User: Which surface of this Pisolithus SH3 domain-containing protein does my 65-residue minibinder cover?

Target: MADVDESTSLRVRSLYTYEAQRTEDLSFGENIVIEAHPSKSGGDWWYSTTANDGRSGFFPQTYVQVLEPVQATALYSYEGSGPDELSFNEGDVLTIVDRVESDWWRAERDGVVYAVPAAYMEVAEG

Starting binder: GPDLSGLSPKERAEALLEYARRRRREYRENREYYRRNILAIPGMSPAERAQLLREYDEVYFGRRQ

Predicted starting complex, target first:
């Protein structure tokens, strides 16, 4: 706890499953959103509590991506193909958390990250 | 990529989606193969494993310009 920057909280998504290797670690699956406190020293281990069950622990910061969300409006209705895609209706406002890929963006709903087709999204020009 | 000339905005979005679906299917098939091989490397720290997985994603998706 001495190395935890409790004054800084970042929203992150997990990139890969992490299985706790120590009793003080937090296990998580991929594509979940958690609140994270970085290391004060710039070390590899960050600290988090999950929002829905009070679990807490350390994890490798290289297993997460810091999120910078934007809002987008769906141009057309879309029925997702499989559990990793998000279904939505034309006009729905979605929270987009990653737009690095040109074809598939990532959207958050209820603390879980899904794929959405970028061509069906319209981001408001700032 | 698909030929988009002469398409209405909706037709363009549908063509881009069809192309995106094909690419995503190919990615899913390859990702499980490479992730399994990376996870099987003995003696690798979590940080090293994450870096290797990240580098694979960057190369495969062409995220770096």
């Amino acid at each position: 706890m001495a190395d935890v920057d409790e004054s800084t909280s970042l929203r992150v998504r997990s990139l890969y499953t992490y299985e706790a290797q120590r009793t003080e670690d937090l296990s998580f699956g991929e594509n979940i959103v958690i609140e994270a406190h970085p290391s004060k020293s710039g070390g590899d281990w960050w600290y988090s509590t999950t929002a829905n069950d009070g679990r807490s622990g350390f994890f490798p910061q290289t297993y997460v991506q810091v999120l910078e969300p934007v809002q987008a409006t769906a141009l057309y209705s879309y029925e997702g193909s499989g559990p990793d895609e998000l279904s939505f209706n034309e006009g729905d406002v979605l929270t987009i958390v990653d737009r690095v890929e040109s074809d598939w963006w990532r959207a958050e709903r209820d603390g879980v990250v899904y794929a959405v087709p970028a061509a069906y999204m319209e981001v408001a020009e700032g | 990529g698909p030929d988009l000339s002469g398409l209405s905005p909706k037709e363009r979005a549908e063509a881009l989606l069809e192309y995106a679906r094909r690419r995503r299917r190919e990615y899913r098939e390859n990702r499980e193969y490479y992730r399994r091989n990376i996870l099987a490397i003995p003696g690798m720290s979590p940080a090293e494993r994450a870096q290797l997985l990240r580098e694979y994603d960057e190369v495969y998706f062409g995220r770096r310009q």

Reply: It covers two aromatic patches. Binder helix 1 lies across target Y76, Y78, W104 and Y120, beside acidic D84, E85 and D103. Helix 2 covers target Y16, Y18 and Y63 and reaches toward E101. All structures and outcomes here are computed, not measured.

User: Should I prioritize A13L/A50S when choosing which binders to make?

Reply: No, predicted binding falls. Binder A13 sits against target Y76 and Y120, and A50 against target Y16, T62 and Y63. Larger side chains may crowd these spots, but the variant has no reliable pose to show how.

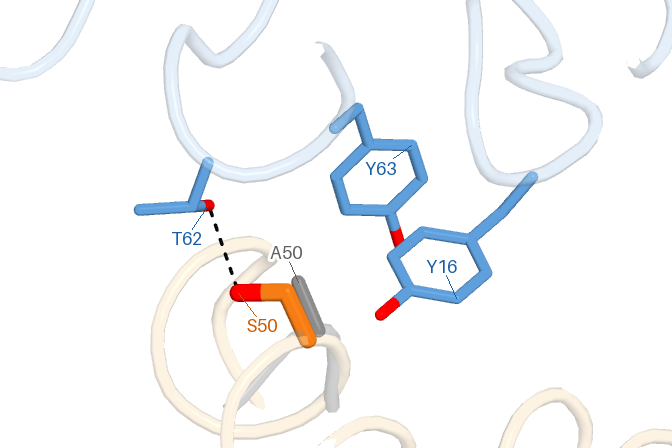
A50S beside target Y16, T62 and Y63, with the old side chain gray, the new one orange and target residues blue. Dashes in these pictures mark polar contacts in a single prediction; the text counts only contacts that most of the models share.

User: Does L17I/R28E bring about stronger binding than the parent sequence?

Reply: No, predicted binding weakens sharply, with no trustworthy pose. Binder L17 nestles among target Y78, W104, P117 and Y120, where isoleucine's earlier branch may fit poorly. R28E puts a negative charge where arginine pairs with target D84 and E85. Either could hurt.

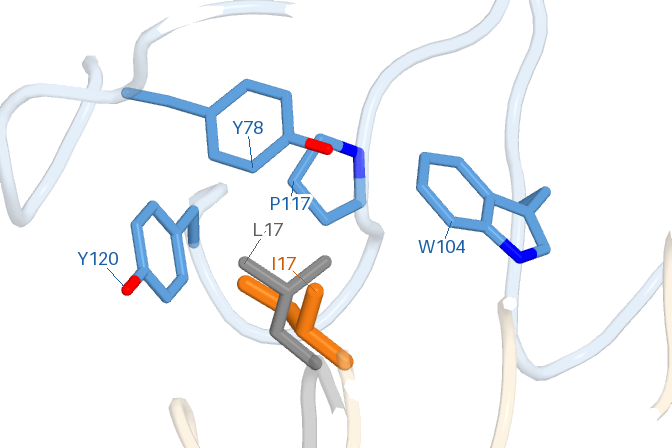
L17I with target Y78, W104, P117 and Y120.

User: Could L16W/R49W/R63Y cost the binder some of its grip?

Reply: No, the modelled grip stays about as before. Binder W16 only grazes target A119, which leucine rests against, while W49 gains target Y16. Y63 keeps arginine's contact with target V100, shedding both a salt bridge to E101 and like-charge neighbours R13 and R106. Salt bridges to target E30 and E85 also go, so gains and losses may cancel.

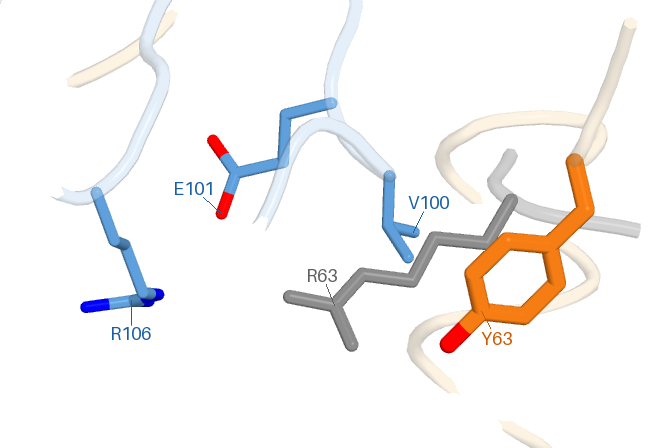
R63Y with target V100, E101 and R106.

User: Would R23F/R31Q tighten or loosen the grip?

Reply: Loosen it, the prediction says. Binder R23 pairs with target D103, and R31 with target E30. Neutral replacements cannot form those salt bridges, a plausible cause, though no dependable pose emerges.

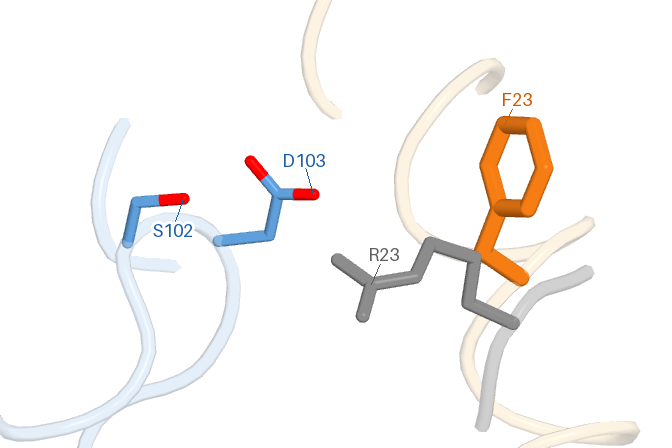
R23F with target S102 and D103.

User: I'm planning to introduce R54L/R63M. What happens to binding?

Reply: Predicted binding stays put. Binder L54 trades hydrogen bonds with target Y16 and T62 for packing on Y16, which may compensate. M63 makes no lasting contact, suggesting that arginine's mix of attraction and repulsion there adds little.

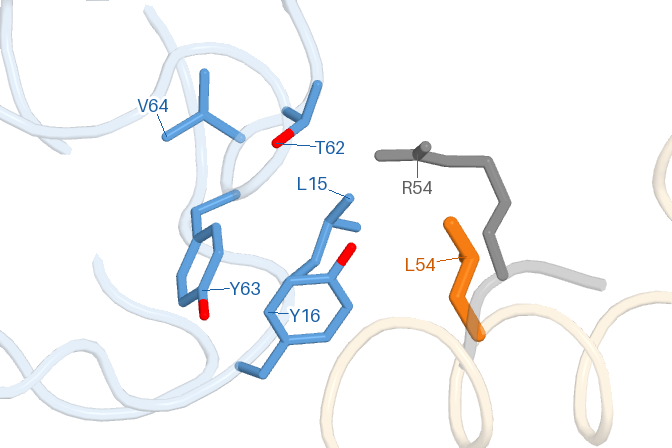
R54L with target Y16, T62 and Y63.

User: With F61L/R63P, would the complex be more or less stable?

Reply: About equally stable, as modelled. Binder L61 only brushes target E101, which phenylalanine lies against, and P63 gives up target V100 and E101. These contacts near the binder's tail appear dispensable.

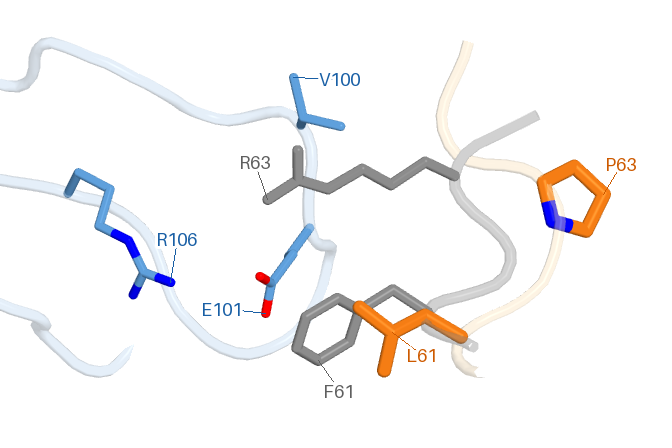
F61L/R63P with target V100, E101 and R106.

User: Is A47F/R64N worth prioritizing?

Reply: Yes, predicted binding rises, and this becomes the parent sequence. Binder A47 hardly reaches target T62, whereas F47 spreads over target D44, W45 and P60. N64 skims target V100, where arginine has no stable contact, and binder P46 gains a backbone hydrogen bond to target Y63. The added aromatic packing is a likely contributor, though it isn't tested alone.

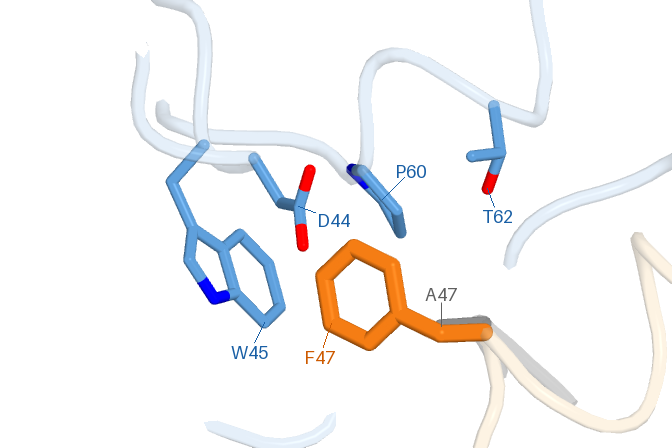
A47F with target D44, W45, P60 and T62.

User: Does A13I/L17F strengthen binding?

Reply: No, predicted binding is far weaker, and the binder has no convincing placement. Both substitutions add bulk where A13 and L17 already meet the target's aromatic rings, including Y120, so overcrowding is plausible.

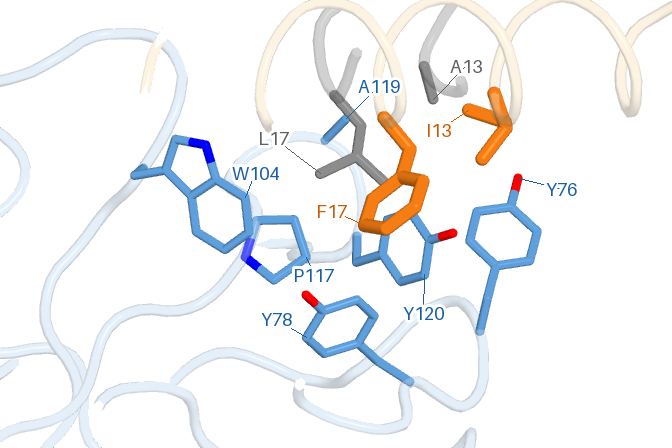
A13I/L17F with target Y76, Y78, W104, P117, A119 and Y120.

User: Could A50S/L53R cost some grip?

Reply: Yes, the modelled grip loosens. Binder S50 gains a hydrogen bond to target T62 but loses alanine's contact with Y16. R53 lies on target Y16, as leucine does, but brings a charge. This patch may prefer nonpolar partners, consistent with the other A50S variant.

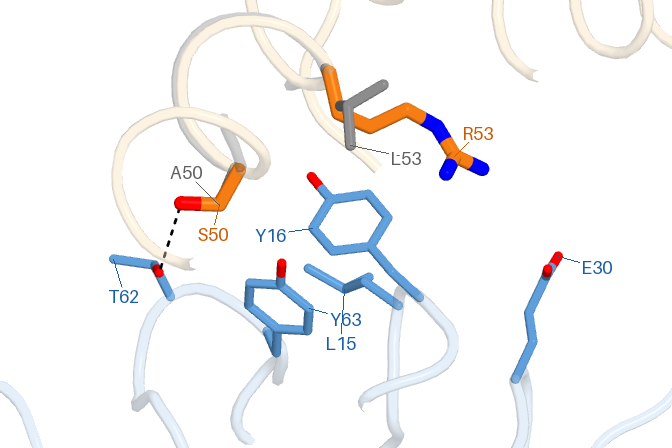
A50S/L53R with target Y16, E30, T62 and Y63.

User: Would L17S/R54N tighten or loosen it?

Reply: Loosen it greatly, by prediction, leaving no credible pose. Small, polar serine probably cannot replace leucine against target Y78, W104, P117 and Y120. Binder N54 may also be too short for arginine's hydrogen bond to the target T62 backbone, although the R54L variant tolerates that loss.

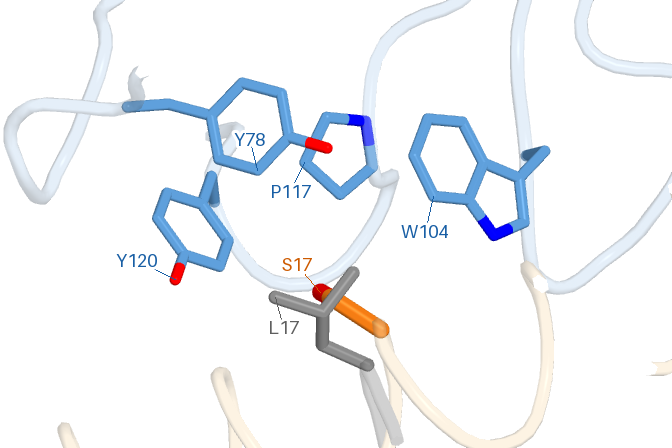
L17S with target Y78, W104, P117 and Y120.

User: What happens to binding if I introduce R21Q/P46Q/L53M?

Reply: Predicted binding increases, and all three join the parent sequence. Binder Q21 keeps arginine's hydrogen bond to target Y78 and packing on W104, without the E85 salt bridge. Q46 gives up some of proline's packing but adds a hydrogen bond to the target E19 backbone. M53 stays on target Y16, and F47 now meets target Y18, Q21 and Y63. This new arrangement may outweigh the loss of both salt bridges to target E30.

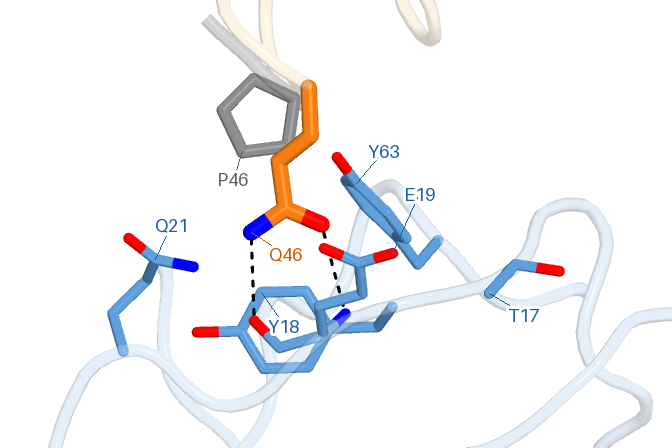
P46Q with target Y18, E19, Q21 and Y63, the old binder laid onto the new pose.

User: Would E14M/R54W make the complex more or less stable?

Reply: Less stable, as computed. Binder position 14 scarcely touches target Y120 either way. W54 keeps arginine's packing on target Y16 but loses the hydrogen bond to the T62 backbone. Since leucine is tolerated here, tryptophan's bulk may be the problem.

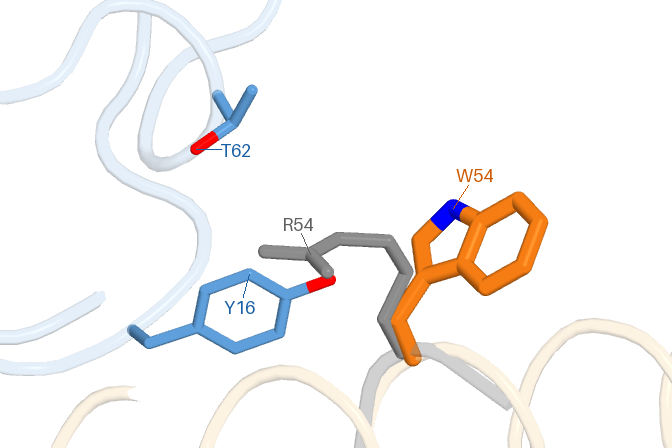
R54W with target Y16 and T62.

User: Should I prioritize L17K/A20I/Q46R?

Reply: No, predicted binding falls steeply, with no reliable pose. Binder K17 brings charge into the target's aromatic cluster, I20 adds bulk where alanine meets target D103 and W104, and R46 replaces the glutamine bonded to target E19. Any of these could contribute.

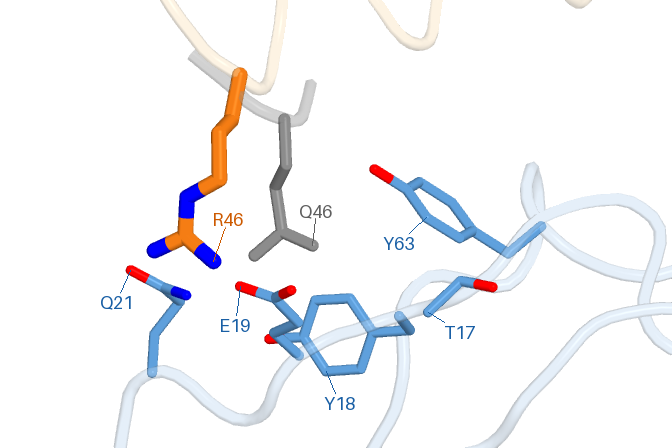
Q46R with target Y18, E19, Q21 and Y63, the variant laid onto the parent sequence's pose.

User: Does F61A/G62R give stronger binding?

Reply: Yes, stronger binding is predicted, so both carry forward. Binder A61 gives up target E101 and just grazes V100, while position 62 has no persistent contact before or after. The benefit may be indirect: binder Y60 now meets target E101, N64 pairs backbone to backbone with target S102, and R54 regains a backbone hydrogen bond with target Y16.

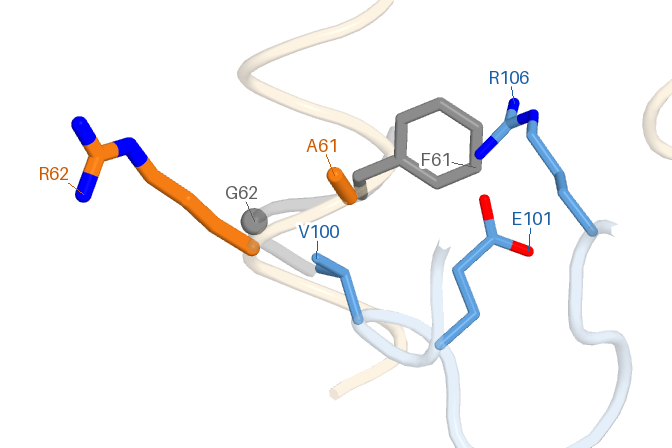
F61A/G62R with target V100, E101 and R106.

User: Could A13L/L17I/Q46M weaken the grip?

Reply: Yes, the modelled grip loosens greatly. Binder L13 keeps target Y76 and Y120, but I17 loses leucine's contacts with target Y78 and W104. M46 touches target Y18, Q21 and W45 without glutamine's hydrogen bonds to E19 and Y63. Both patches seem to fit less well.

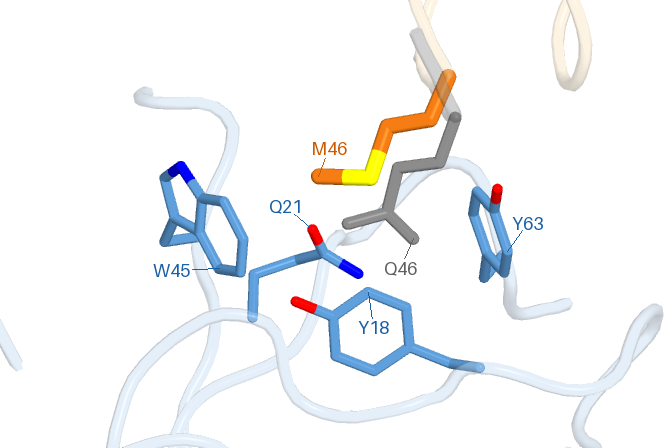
Q46M with target Y18, Q21, W45 and Y63, the old binder laid onto the new pose.

User: Would Q46K/M53Y tighten or loosen the grip?

Reply: Loosen it considerably, in the prediction. Binder K46 loses glutamine's hold on target Y18, E19 and Y63, and Y53 loses methionine's on target Y16. Binder F47 and A50 shed contacts too, suggesting that helix 2 lifts away.

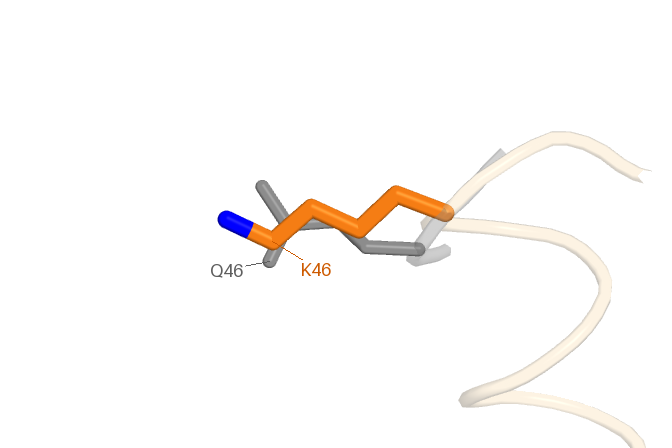
Q46K, with the old binder laid onto the new pose and no target residue close enough to draw.

User: If I introduce R28L/Y60Q, what happens to binding?

Reply: Predicted binding increases, and both are kept. Binder L28 gives up salt bridges to target D84 and E85, and Q60 leaves target E101. The only new contact is binder R54 resting on target T62, so the contacts don't readily explain the gain.

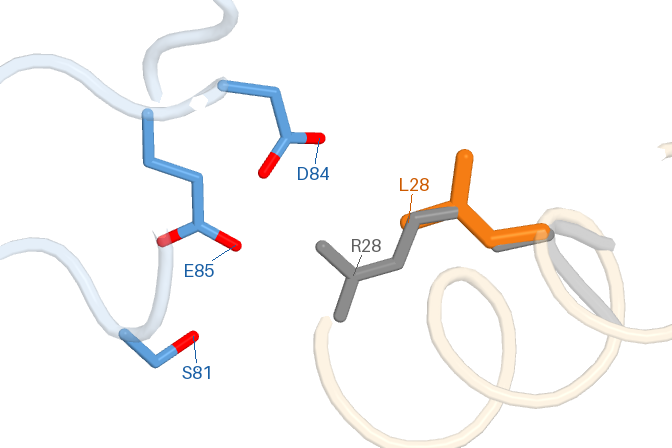
R28L with target S81, D84 and E85.

User: Which design is best overall?

Reply: The one carrying R21Q/R28L/P46Q/A47F/L53M/Y60Q/F61A/G62R/R64N. It is predicted to bind far better than the start, with a confidently modelled interface.

Final binder: GPDLSGLSPKERAEALLEYAQRRRREYLENREYYRRNILAIPGMSQFERAQLMREYDEVQARRNQ

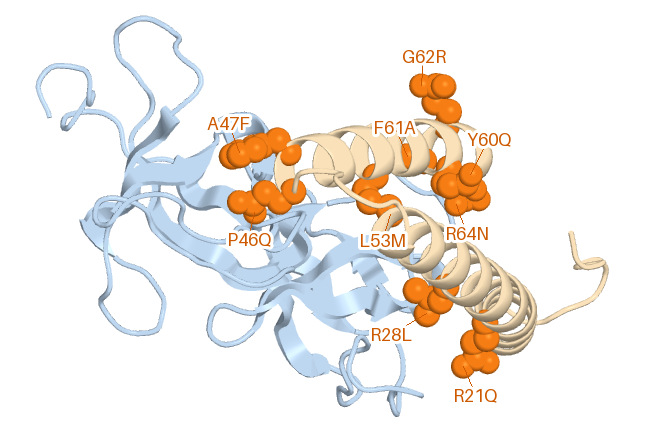
The final complex, with the target pale blue, the binder pale orange and side chains that differ from the start as orange spheres.

User: What does this target want from a binder?

Reply: On binder helix 1, the predictions favor leucine at 17 against target Y78, W104, P117 and Y120, flanked by small alanines at 13 and 20. Every variant replacing L17 fares far worse, though each carries other substitutions. Binder Q21 hydrogen-bonds to target Y78, while R23 and R24 supply positive charge for target D103, D84 and E85.

On helix 2, they favor hydrogen-bonding glutamine at 46, an aromatic ring at 47, alanine at 50 and flexible, nonpolar methionine at 53, covering target Y16, Y18 and Y63. Binder R54 bonds to target T62, and the backbone of N64 to target S102. Salt bridges from binder positions 28, 31 and 35 look expendable.

The predictions argue against extra bulk at binder 13 and 20, replacing L17 or Q46, serine at 50, arginine or tyrosine at 53, and tryptophan at 54. These preferences are inferred from combined substitutions, and whether any design really binds is unknown.